# Designing an antibody against ribosomal protein uL29

Near the start of one helix sits a glutamate that our starting antibody surrounds with loops from both its heavy and light chains. It belongs to the target, large ribosomal subunit protein uL29 from Planctomycetota, and lies in a mostly helical site that mixes acidic side chains with hydrophobic patches.

The target sequence: MKARELREMSTEQLEALLRETSEALFRLRIQKQTERLASPMEPRMKRRLIARIKTILNERARAEAQKQGA

The starting antibody Fv: VH: EVQLLESGGGVVQPGGSLRLSCAASGFTFSDSAMNWVRQAPGRGLEWVSAIYSLNGITYYADSVKGRFTISRDNSKNTLYLQMNSLRAEDTAVYYCAKSQTFLVGGVIAVGPAYWGQGTLVTVSS VL: DIVMTQSPLSLPVTPGEPASISCRSSQSLQNSRGNSFLDWYLQKPGQSPQLLIYLASNRYSGVPDRFSGSGSGTDFTLKISRVEAEDVGVYYCMQNRKDPKTFGQGTRLEIK

Predicted structure:
Amino acid sequence: MKARELREMSTEQLEALLRETSEALFRLRIQKQTERLASPMEPRMKRRLIARIKTILNERARAEAQKQGA
Amino acid sequence: EVQLLESGGGVVQPGGSLRLSCAASGFTFSDSAMNWVRQAPGRGLEWVSAIYSLNGITYYADSVKGRFTISRDNSKNTLYLQMNSLRAEDTAVYYCAKSQTFLVGGVIAVGPAYWGQGTLVTVSS
Amino acid sequence: DIVMTQSPLSLPVTPGEPASISCRSSQSLQNSRGNSFLDWYLQKPGQSPQLLIYLASNRYSGVPDRFSGSGSGTDFTLKISRVEAEDVGVYYCMQNRKDPKTFGQGTRLEIK
């Protein structure tokens, strides 16, 4: 998912996506320990998505703190 | 089952202050985005404020910005709305609402799905 | 802010007849994948609002199948195939595309 698509999402939607993606990554780690992955690149793609979501959420948190603190 | 119970409403003069509470149970409160929505007598619904779960980000309607403060206490499963500088147009029933996540075909939708019974705030001389 | 406009504002219906409520947004509620972030609520007399439809067309849990939502972008419709007495109340559309979340003015459905 591109950064542009993520930035159009609400903070609620991003939090929900982060939770869903983290759960999926956890399941892939368990699957890797017990069987071969169907897509070896899938955990990397999910880690990238998680990192992008966290970046956007942190930006929004800083922006809201400036508005309320200023 | 999800339960939301608002309290703290009452009658207050213009310029006064009031703090609303919403006691929550039946779900993991710290994981949920929470909303305040109000309804003036004989009028429609107006979204007032939200507080999001992960970063504590808050949003306010322009009509209340600078006067109202939303907060949460995750240890008490309680949502708050501090209302300062109250005006007659703030007279309304105030609802506490829990957002729900819906996953449809890989698309995430999130919005208020569970509502309390509301608490009445009357701002009058 | 996205302005939500409902029509009609008052809707008298005969029990057993269909009903249709229109909702229009001032901006597209569609994301880049074509999903429209439009929800429908019913507020029965003396009650708090209850969710009926999310993402324009998906019925929330426990909502009867006589309720259906359709539309995309800026134009949306809620249909009740056969109105029952328990359907009386005020129907609101709400956009959930951008904060602040905004509601239509409401459509009061009454039995005539």
């Amino acid at each position: 998912m591109k950064a542009r698509e993520l930035r159009e999402m609400s903070t609620e939607q991003l939090e929900a996506l982060l939770r869903e993606t983290s759960e999926a990554l956890f399941r892939l780690r368990i699957q890797k320990q017990t069987e071969r992955l169907a897509s070896p690149m899938e955990p990397r793609m999910k880690r990238r998505l998680i990192a992008r979501i966290k970046t956007i959420l942190n930006e929004r948190a800083r922006a809201e703190a400036q508005k309320q603190g200023a | 089952e999800v339960q939301l119970l608002e309290s703290g409403g009452g009658v207050v003069q213009p310029g006064g202050s009031l703090r609303l509470s919403c006691a929550a149970s039946g779900f993991t409160f710290s994981d949920s985005a929470m909303n305040w929505v109000r309804q003036a007598p004989g009028r429609g619904l107006e979204w007032v404020s939200a507080i999001y779960s992960l970063n504590g980000i808050t949003y306010y309607a322009d009509s209340v910005k600078g006067r109202f403060t939303i907060s949460r206490d995750n240890s008490k499963n309680t949502l708050y709305l501090q209302m300062n500088s109250l005006r007659a147009e703030d007279t309304a029933v105030y609802y506490c609402a829990k957002s729900q996540t819906f996953l449809v075909g890989g698309v995430i939708a999130v919005g208020p799905a569970y509502w309390g019974q509301g608490t009445l705030v009357t701002v009058s001389s | 802010d996205i302005v939500m406009t409902q029509s009609p504002l008052s809707l008298p219906v005969t029990p057993g007849e269909p009903a249709s409520i229109s909702c229009r947004s001032s901006q597209s509620l569609q994301n880049s994948r074509g999903n429209s972030f439009l929800d429908w609520y019913l507020q029965k007399p003396g009650q708090s609002p209850q969710l009926l439809i999310y993402l324009a067309s998906n019925r929330y849990s426990g909502v009867p199948d006589r309720f259906s939502g359709s539309g995309s972008g800026t134009d949306f419709t809620l249909k009740i195939s056969r109105v029952e007495a328990e359907d009386v109340g005020v129907y609101y559309c709400m956009q959930n595309r951008k904060d602040p979340k905004t509601f239509g003015q409401g459509t009061r459905l009454e039995i005539k």

Every structure and binding effect here is computed, and none is measured. Numbering runs sequentially along each chain, without an antibody scheme. Antibody residues are marked heavy or light, and all others, like that glutamate, Glu12, belong to the target. Each step mutates the current lead, the best design so far, and is compared with it.

## 1. Heavy positions 54 and 55

True or false: would heavy Leu54→Tyr with heavy Asn55→Gln boost affinity? True, predicted affinity goes up, and the pair is carried forward.

In CDR-H2, heavy Leu54 rests against Glu15 and makes a backbone hydrogen bond to it. The tyrosine keeps both interactions, spreads over Leu18, Lys54, Leu57 and Asn58, and hydrogen-bonds to Asn58. Heavy Gln55 also bonds to Asn58, which the shorter asparagine only grazes. Longer reach probably helps, though we cannot divide the credit between the mutations.

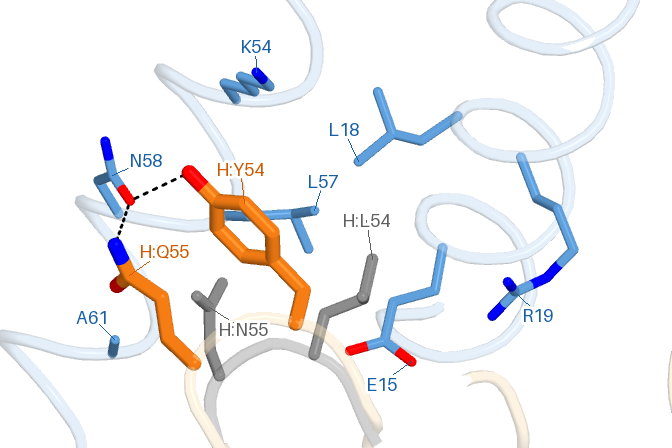
Heavy Leu54→Tyr and Asn55→Gln near target Glu15, Leu18, Leu57 and Asn58, with old side chains gray, new ones orange and target residues blue. Each close-up shows one of several predicted models, with close polar atoms joined by dashes; only those that persist from model to model count as bonds in the text.

## 2. Light position 99

What would you expect light Asp99→Glu to do to binding? Probably strengthen it greatly, according to the prediction. This becomes the current lead.

The aspartate in CDR-L3 merely brushes Ser10 and Thr11. Glutamate lies against Thr11 and hydrogen-bonds to the backbone of Thr11 and Glu12. The first turn of a helix exposes backbone NH groups that suit a carboxylate, and the extra methylene seems to bring the charge comfortably within range.

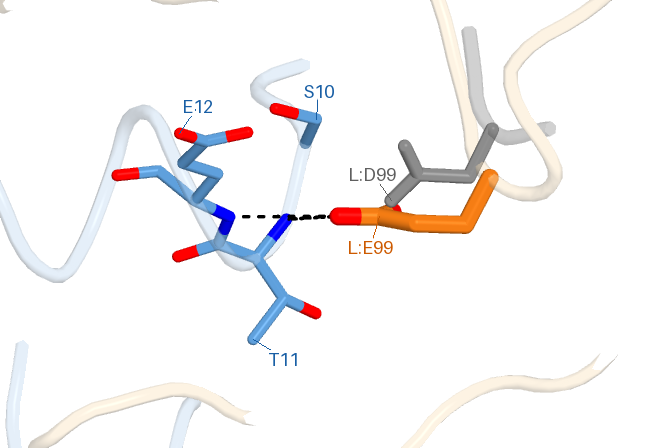
Light Asp99→Glu beside target Ser10, Thr11 and Glu12.

## 3. Light position 99

Does light Glu99→Arg favour or disfavour binding? It strongly disfavours binding in the model, so glutamate stays.

Arginine manages a hydrogen bond to Thr11 but gives up the backbone bonds. It also brings a positive charge close to target Arg60. Lost helix capping and charge repulsion plausibly both contribute.

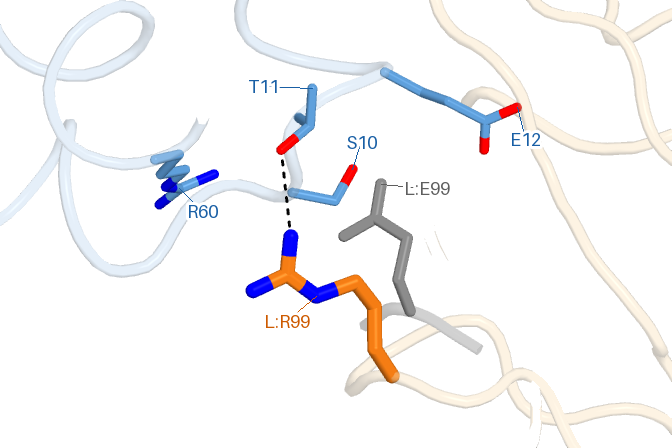
Light Glu99→Arg with target Thr11, Glu12 and Arg60.

## 4. Heavy position 57

Is it true that heavy Ile57→Val would raise affinity? No, computed affinity goes down, and we keep isoleucine.

This CDR-H2 isoleucine spans target Thr11, Leu57 and Ala61, whereas the smaller valine meets Ala61 and Glu64. Light Glu99 also loses its packing against Thr11 and its bond to the Glu12 backbone. Trimming a single carbon apparently disturbs the other chain's hold as well.

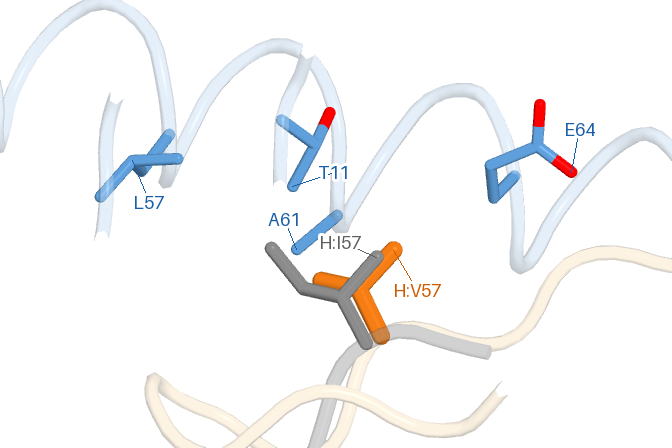
Heavy Ile57→Val among target Thr11, Leu57, Ala61 and Glu64.

## 5. Heavy position 52

What, if anything, should heavy Tyr52→Gln do to binding? It is predicted to weaken it severely, so the current lead stands.

The tyrosine in CDR-H2 covers Thr11, Glu12 and Glu15. Glutamine misses Glu15, and light Glu99 loses both its backbone bonds and its packing. The broad ring may steady the whole arrangement around the start of the helix.

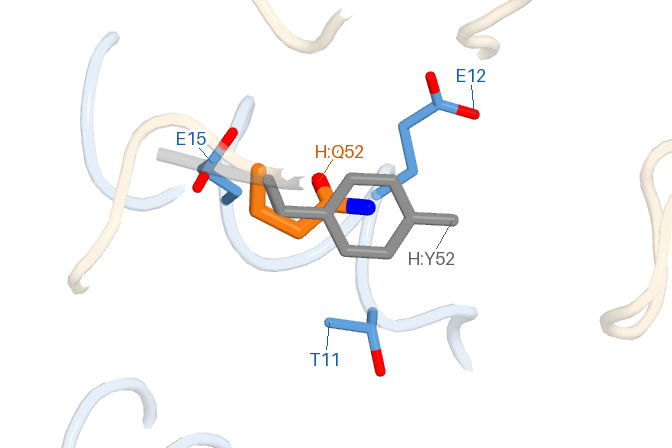
Heavy Tyr52→Gln beside target Thr11, Glu12 and Glu15.

## 6. Heavy positions 54, 101 and 111, light position 99

Do heavy Tyr54→Leu, Thr101→Val and Gly111→Ser, with light Glu99→Asp, favour or disfavour binding? They disfavour predicted binding by a wide margin, and none is kept.

The model cannot place this antibody reliably, so there are no new contacts to read. The set removes the well-connected heavy Tyr54 and light Glu99, a plausible cause. But it also alters CDR-H3, where heavy Thr101 meets Ala16 and heavy Gly111 skims Glu12, so the blame remains open.

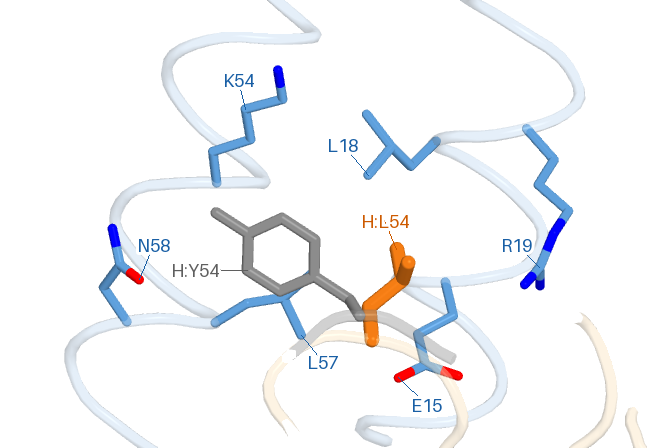
The site of heavy Tyr54→Leu, with target Glu15, Leu18, Lys54, Leu57 and Asn58.

## 7. Heavy position 55

True or false: would heavy Gln55→Arg improve affinity? False; predicted affinity stays about level, and glutamine remains.

Arginine preserves the hydrogen bond to Asn58 and adds packing against Ala61, but sits near the like charge of target Arg62. Gain and penalty may cancel.

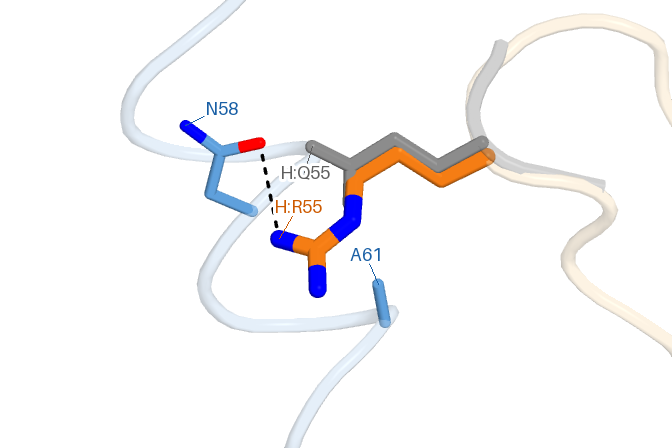
Heavy Gln55→Arg near target Asn58 and Ala61.

## 8. Heavy position 108

How would you expect heavy Ile108→Val to affect binding? Probably hardly at all, the model says, and the current lead is unchanged.

In CDR-H3, valine retains isoleucine's contact with Ala16 and Leu17, although the backbone hydrogen bond to Gln13 disappears. The same trimming is costly at heavy position 57; here it may be tolerated because the hydrophobic contacts survive.

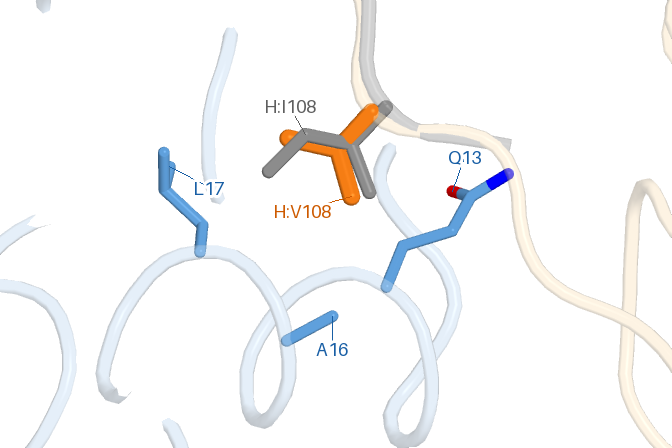
Heavy Ile108→Val with target Gln13, Ala16 and Leu17.

## 9. Light position 33

Does light Arg33→Lys help or hinder binding? It does neither in the prediction, so arginine stays.

This CDR-L1 arginine forms a salt bridge with Glu5 in the starting design, yet scarcely reaches it in the current lead. Lysine finds no lasting partner. A contact that comes and goes is probably worth little.

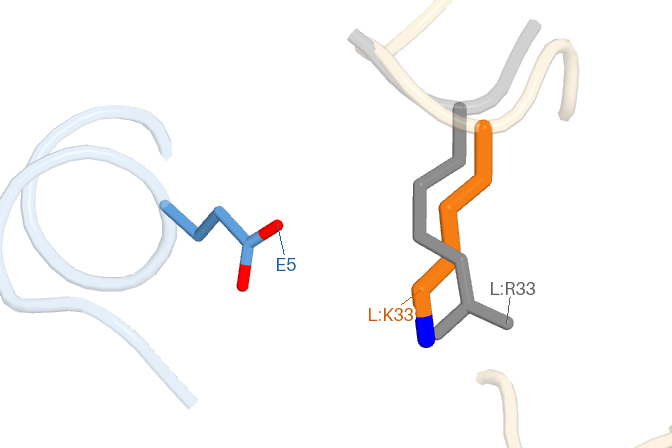
Light Arg33→Lys and target Glu5.

## 10. Heavy position 53

Is it true that heavy Ser53→Pro would boost affinity? Yes, modelled affinity rises, and proline joins the current lead.

Serine hydrogen-bonds to Glu15 through both backbone and side chain. Proline only grazes that residue, and heavy Tyr54 loses its packing there too, so the contacts do not explain the gain. Proline might stiffen CDR-H2 in a useful shape, but that is conjecture.

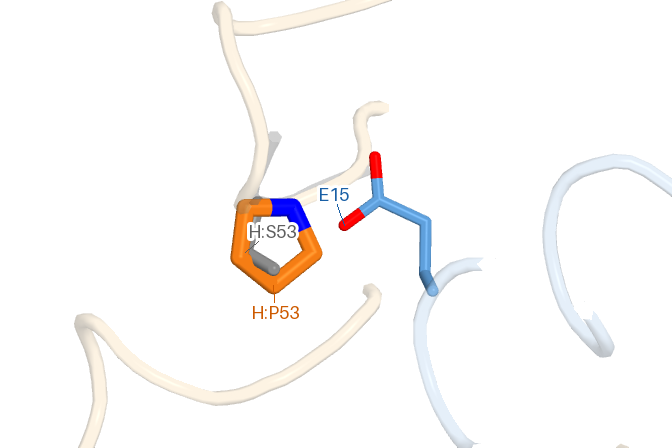
Heavy Ser53→Pro beside target Glu15.

## 11. Heavy positions 54 and 108

What should heavy Tyr54→Leu with heavy Ile108→Phe do to binding? The pair is expected to weaken it, and is set aside.

Leucine settles on Glu15, Leu18 and Arg19, leaving Lys54, Leu57 and Asn58. Heavy Gln55 trades Asn58 for Glu15, Leu18 and Leu57, while heavy Thr58 lets go of Gln68. Phenylalanine keeps isoleucine's contacts and adds Glu20. The losses cluster in CDR-H2, which hints at the missing tyrosine without isolating it.

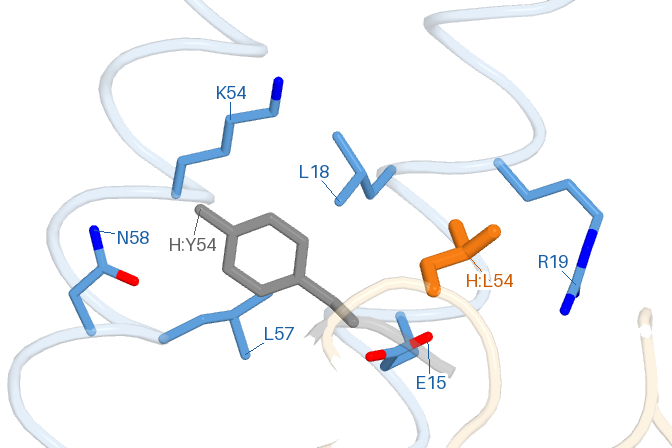
Heavy Tyr54→Leu among target Glu15, Leu18, Arg19, Leu57 and Asn58.

## 12. Heavy positions 52 and 57

Do heavy Tyr52→Lys and Ile57→Asn favour or disfavour binding? They sharply disfavour computed binding, and the current lead holds.

No trustworthy complex emerges for this variant. In the current lead, the tyrosine covers Thr11, Glu12 and Glu15, and the isoleucine meets Thr11, Leu57 and Ala61. A flexible charge and a small amide presumably cannot replace that packing, even with acidic partners near the lysine.

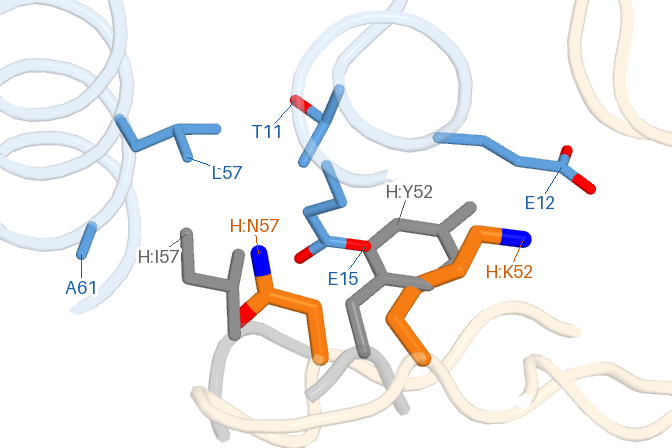
The sites of heavy Tyr52→Lys and Ile57→Asn, with target Thr11, Glu12, Glu15, Leu57 and Ala61.

## 13. Heavy positions 58 and 103, light positions 56 and 101

True or false: would heavy Thr58→Ser and Leu103→Arg, with light Ala56→Val and Lys101→Tyr, raise affinity? True, predicted affinity goes up, and all four are carried forward.

In CDR-H3, heavy Arg103 turns leucine's simple contact with Glu20 into a salt bridge. In CDR-L3, light Tyr101 replaces lysine's salt bridge to Glu12 with a hydrogen bond. Heavy Ser58 loses threonine's bonds to Gln68, and light position 56 in CDR-L2 has no stable contact either way. The new charge pair is an attractive explanation, but the gain belongs to the set.

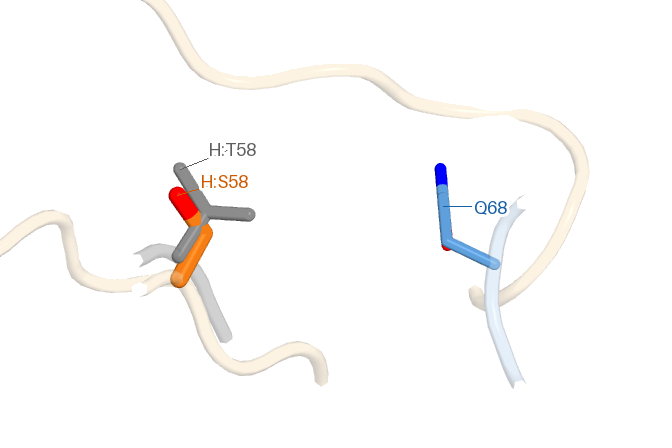
Heavy Thr58→Ser and target Gln68.

## 14. Heavy positions 53, 54, 108 and 111

What would you expect from heavy Pro53→Gln, Tyr54→His, Ile108→Leu and Gly111→Ser? Much weaker binding is predicted, so we keep none of them.

Heavy Gln53 gains packing against Glu15. Histidine preserves the bonds to Glu15 and Asn58 and still meets Leu57, but its smaller ring leaves Leu18 and Lys54. In CDR-H3, heavy Leu108 lacks the backbone bond to Gln13, and heavy Ser111 finds no steady partner. Heavy Val110 also slips off Gln13, and light Glu99 loses its packing against Thr11. These scattered losses may add up.

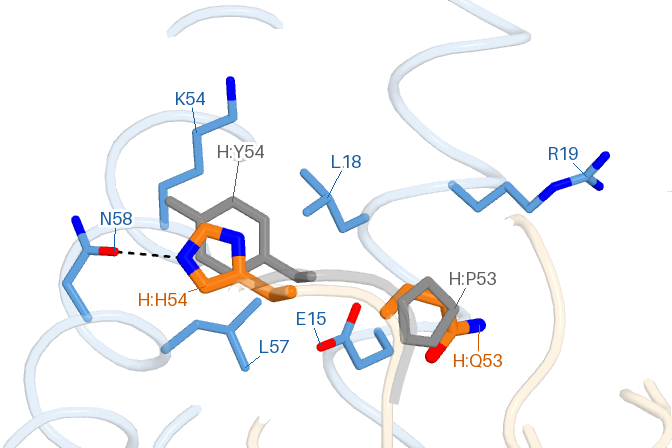
Heavy Tyr54→His and Pro53→Gln near target Glu15, Leu18, Lys54, Leu57 and Asn58.

## 15. Heavy position 108

Does heavy Ile108→Asn favour or disfavour binding? Neither, to judge by the model, and isoleucine remains.

Asparagine keeps the backbone bond to Gln13, lies against Ala16 instead of Leu17, and hydrogen-bonds to Glu20. Heavy Gly111 gains a backbone bond to Glu12 while heavy Thr101 loses Ala16. Polar gains appear to offset lost packing.

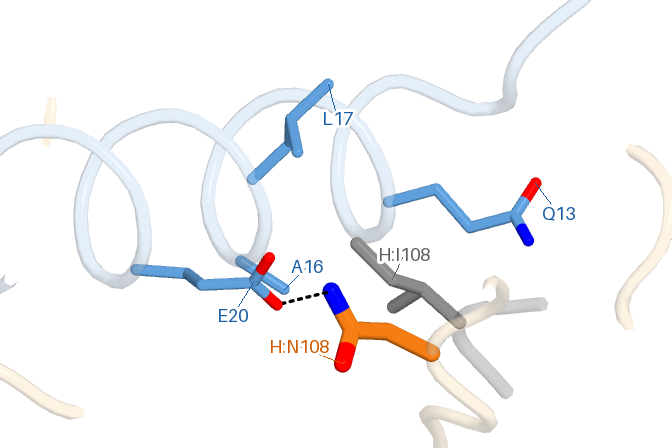
Heavy Ile108→Asn with target Gln13, Ala16, Leu17 and Glu20.

## 16. Heavy positions 54 and 57, light positions 33 and 99

Is it true that heavy Tyr54→Leu and Ile57→Phe, with light Arg33→Lys and Glu99→Asp, would boost affinity? No, computed affinity falls, and the set is dropped.

Leucine again withdraws from Lys54, Leu57 and Asn58, and heavy Gln55 shifts as in step 11. Phenylalanine exchanges target Leu57 for Arg60 and Glu64, while heavy Tyr59 loses Thr11. Light Lys33 lacks the salt bridge that arginine makes with Glu5 in the current lead. Light Asp99 bonds to Thr11 but misses the Glu12 backbone, as its shorter reach would suggest. Any of these could contribute.

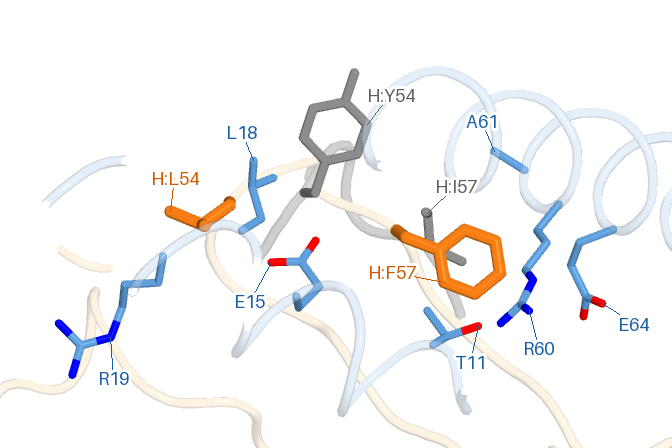
Heavy Tyr54→Leu and Ile57→Phe with target Thr11, Glu15, Leu18, Arg60 and Glu64.

## 17. Heavy positions 52, 53 and 110, light position 96

What should heavy Tyr52→His, Pro53→His and Val110→Arg, with light Asn96→Ser, do to binding? They are predicted to weaken it greatly, leaving the current lead in place.

Heavy His52 loses Glu15, which heavy His53 now meets. Heavy Arg110 gives up valine's contact with Gln13 but forms a salt bridge with Glu12, and light Ser96 loses a faint touch on Ser10. Elsewhere the contacts shuffle, with heavy Asp31 no longer packed against Arg19, nor heavy Ala33 against Glu12. A new salt bridge apparently cannot make up for the altered fit.

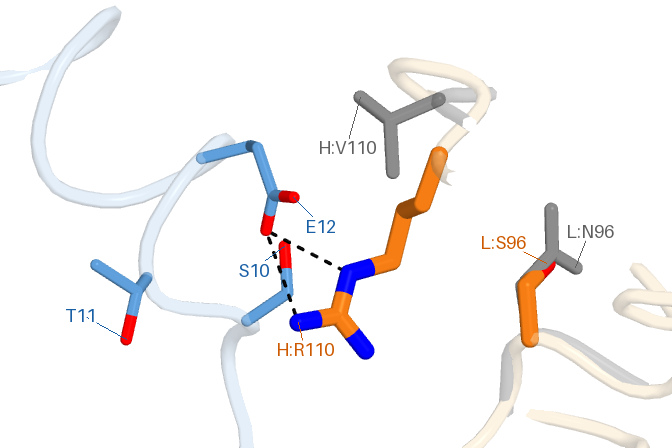
Heavy Val110→Arg and light Asn96→Ser near target Ser10, Thr11 and Glu12, with the old binder laid onto the new pose.

## What does this target want?

The best design is the one from step 13, with a confidently modelled interface and far better predicted binding than the start. It carries heavy Pro53, Tyr54, Gln55, Ser58 and Arg103, and light Val56, Glu99 and Tyr101.

Its sequence: VH: EVQLLESGGGVVQPGGSLRLSCAASGFTFSDSAMNWVRQAPGRGLEWVSAIYPYQGISYYADSVKGRFTISRDNSKNTLYLQMNSLRAEDTAVYYCAKSQTFRVGGVIAVGPAYWGQGTLVTVSS VL: DIVMTQSPLSLPVTPGEPASISCRSSQSLQNSRGNSFLDWYLQKPGQSPQLLIYLVSNRYSGVPDRFSGSGSGTDFTLKISRVEAEDVGVYYCMQNRKEPYTFGQGTRLEIK

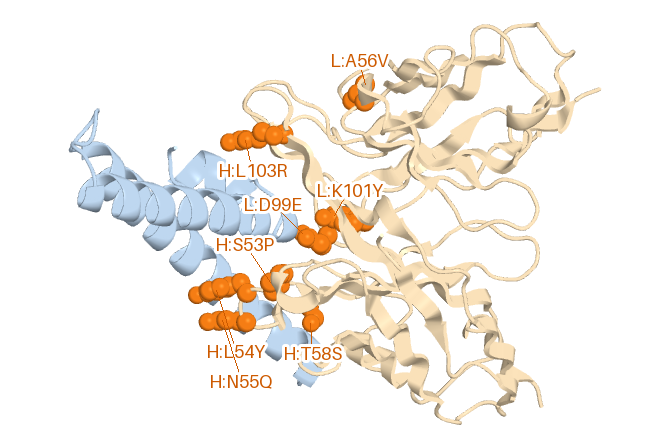
The whole final complex, with the target pale blue, the binder pale orange and side chains that differ from the start as orange spheres.

The predictions favour a close fit around Thr11 and Glu12. Single mutations make the clearest case for light Glu99, an acid long enough to cap the helix; heavy Tyr52, a broad ring beside it; and heavy Ile57, a hydrophobic side chain that reaches across to target Leu57 and Ala61. Heavy Pro53 is favoured too, for reasons the contacts do not reveal.

Grouped mutations support, less directly, a large hydrogen-bonding aromatic at heavy position 54, a partner for Asn58 at heavy position 55, and a positive charge facing Glu20 at heavy position 103. There is some freedom: heavy position 108 tolerates valine or asparagine, heavy position 55 arginine, and light position 33 lysine.

The predictions argue against shortening light Glu99 or reversing its charge, trimming heavy Ile57, or giving up the rings of heavy Tyr52 and probably heavy Tyr54. Acidic as this site is, they favour keeping its packing and backbone hydrogen bonds over adding positive charge at their expense.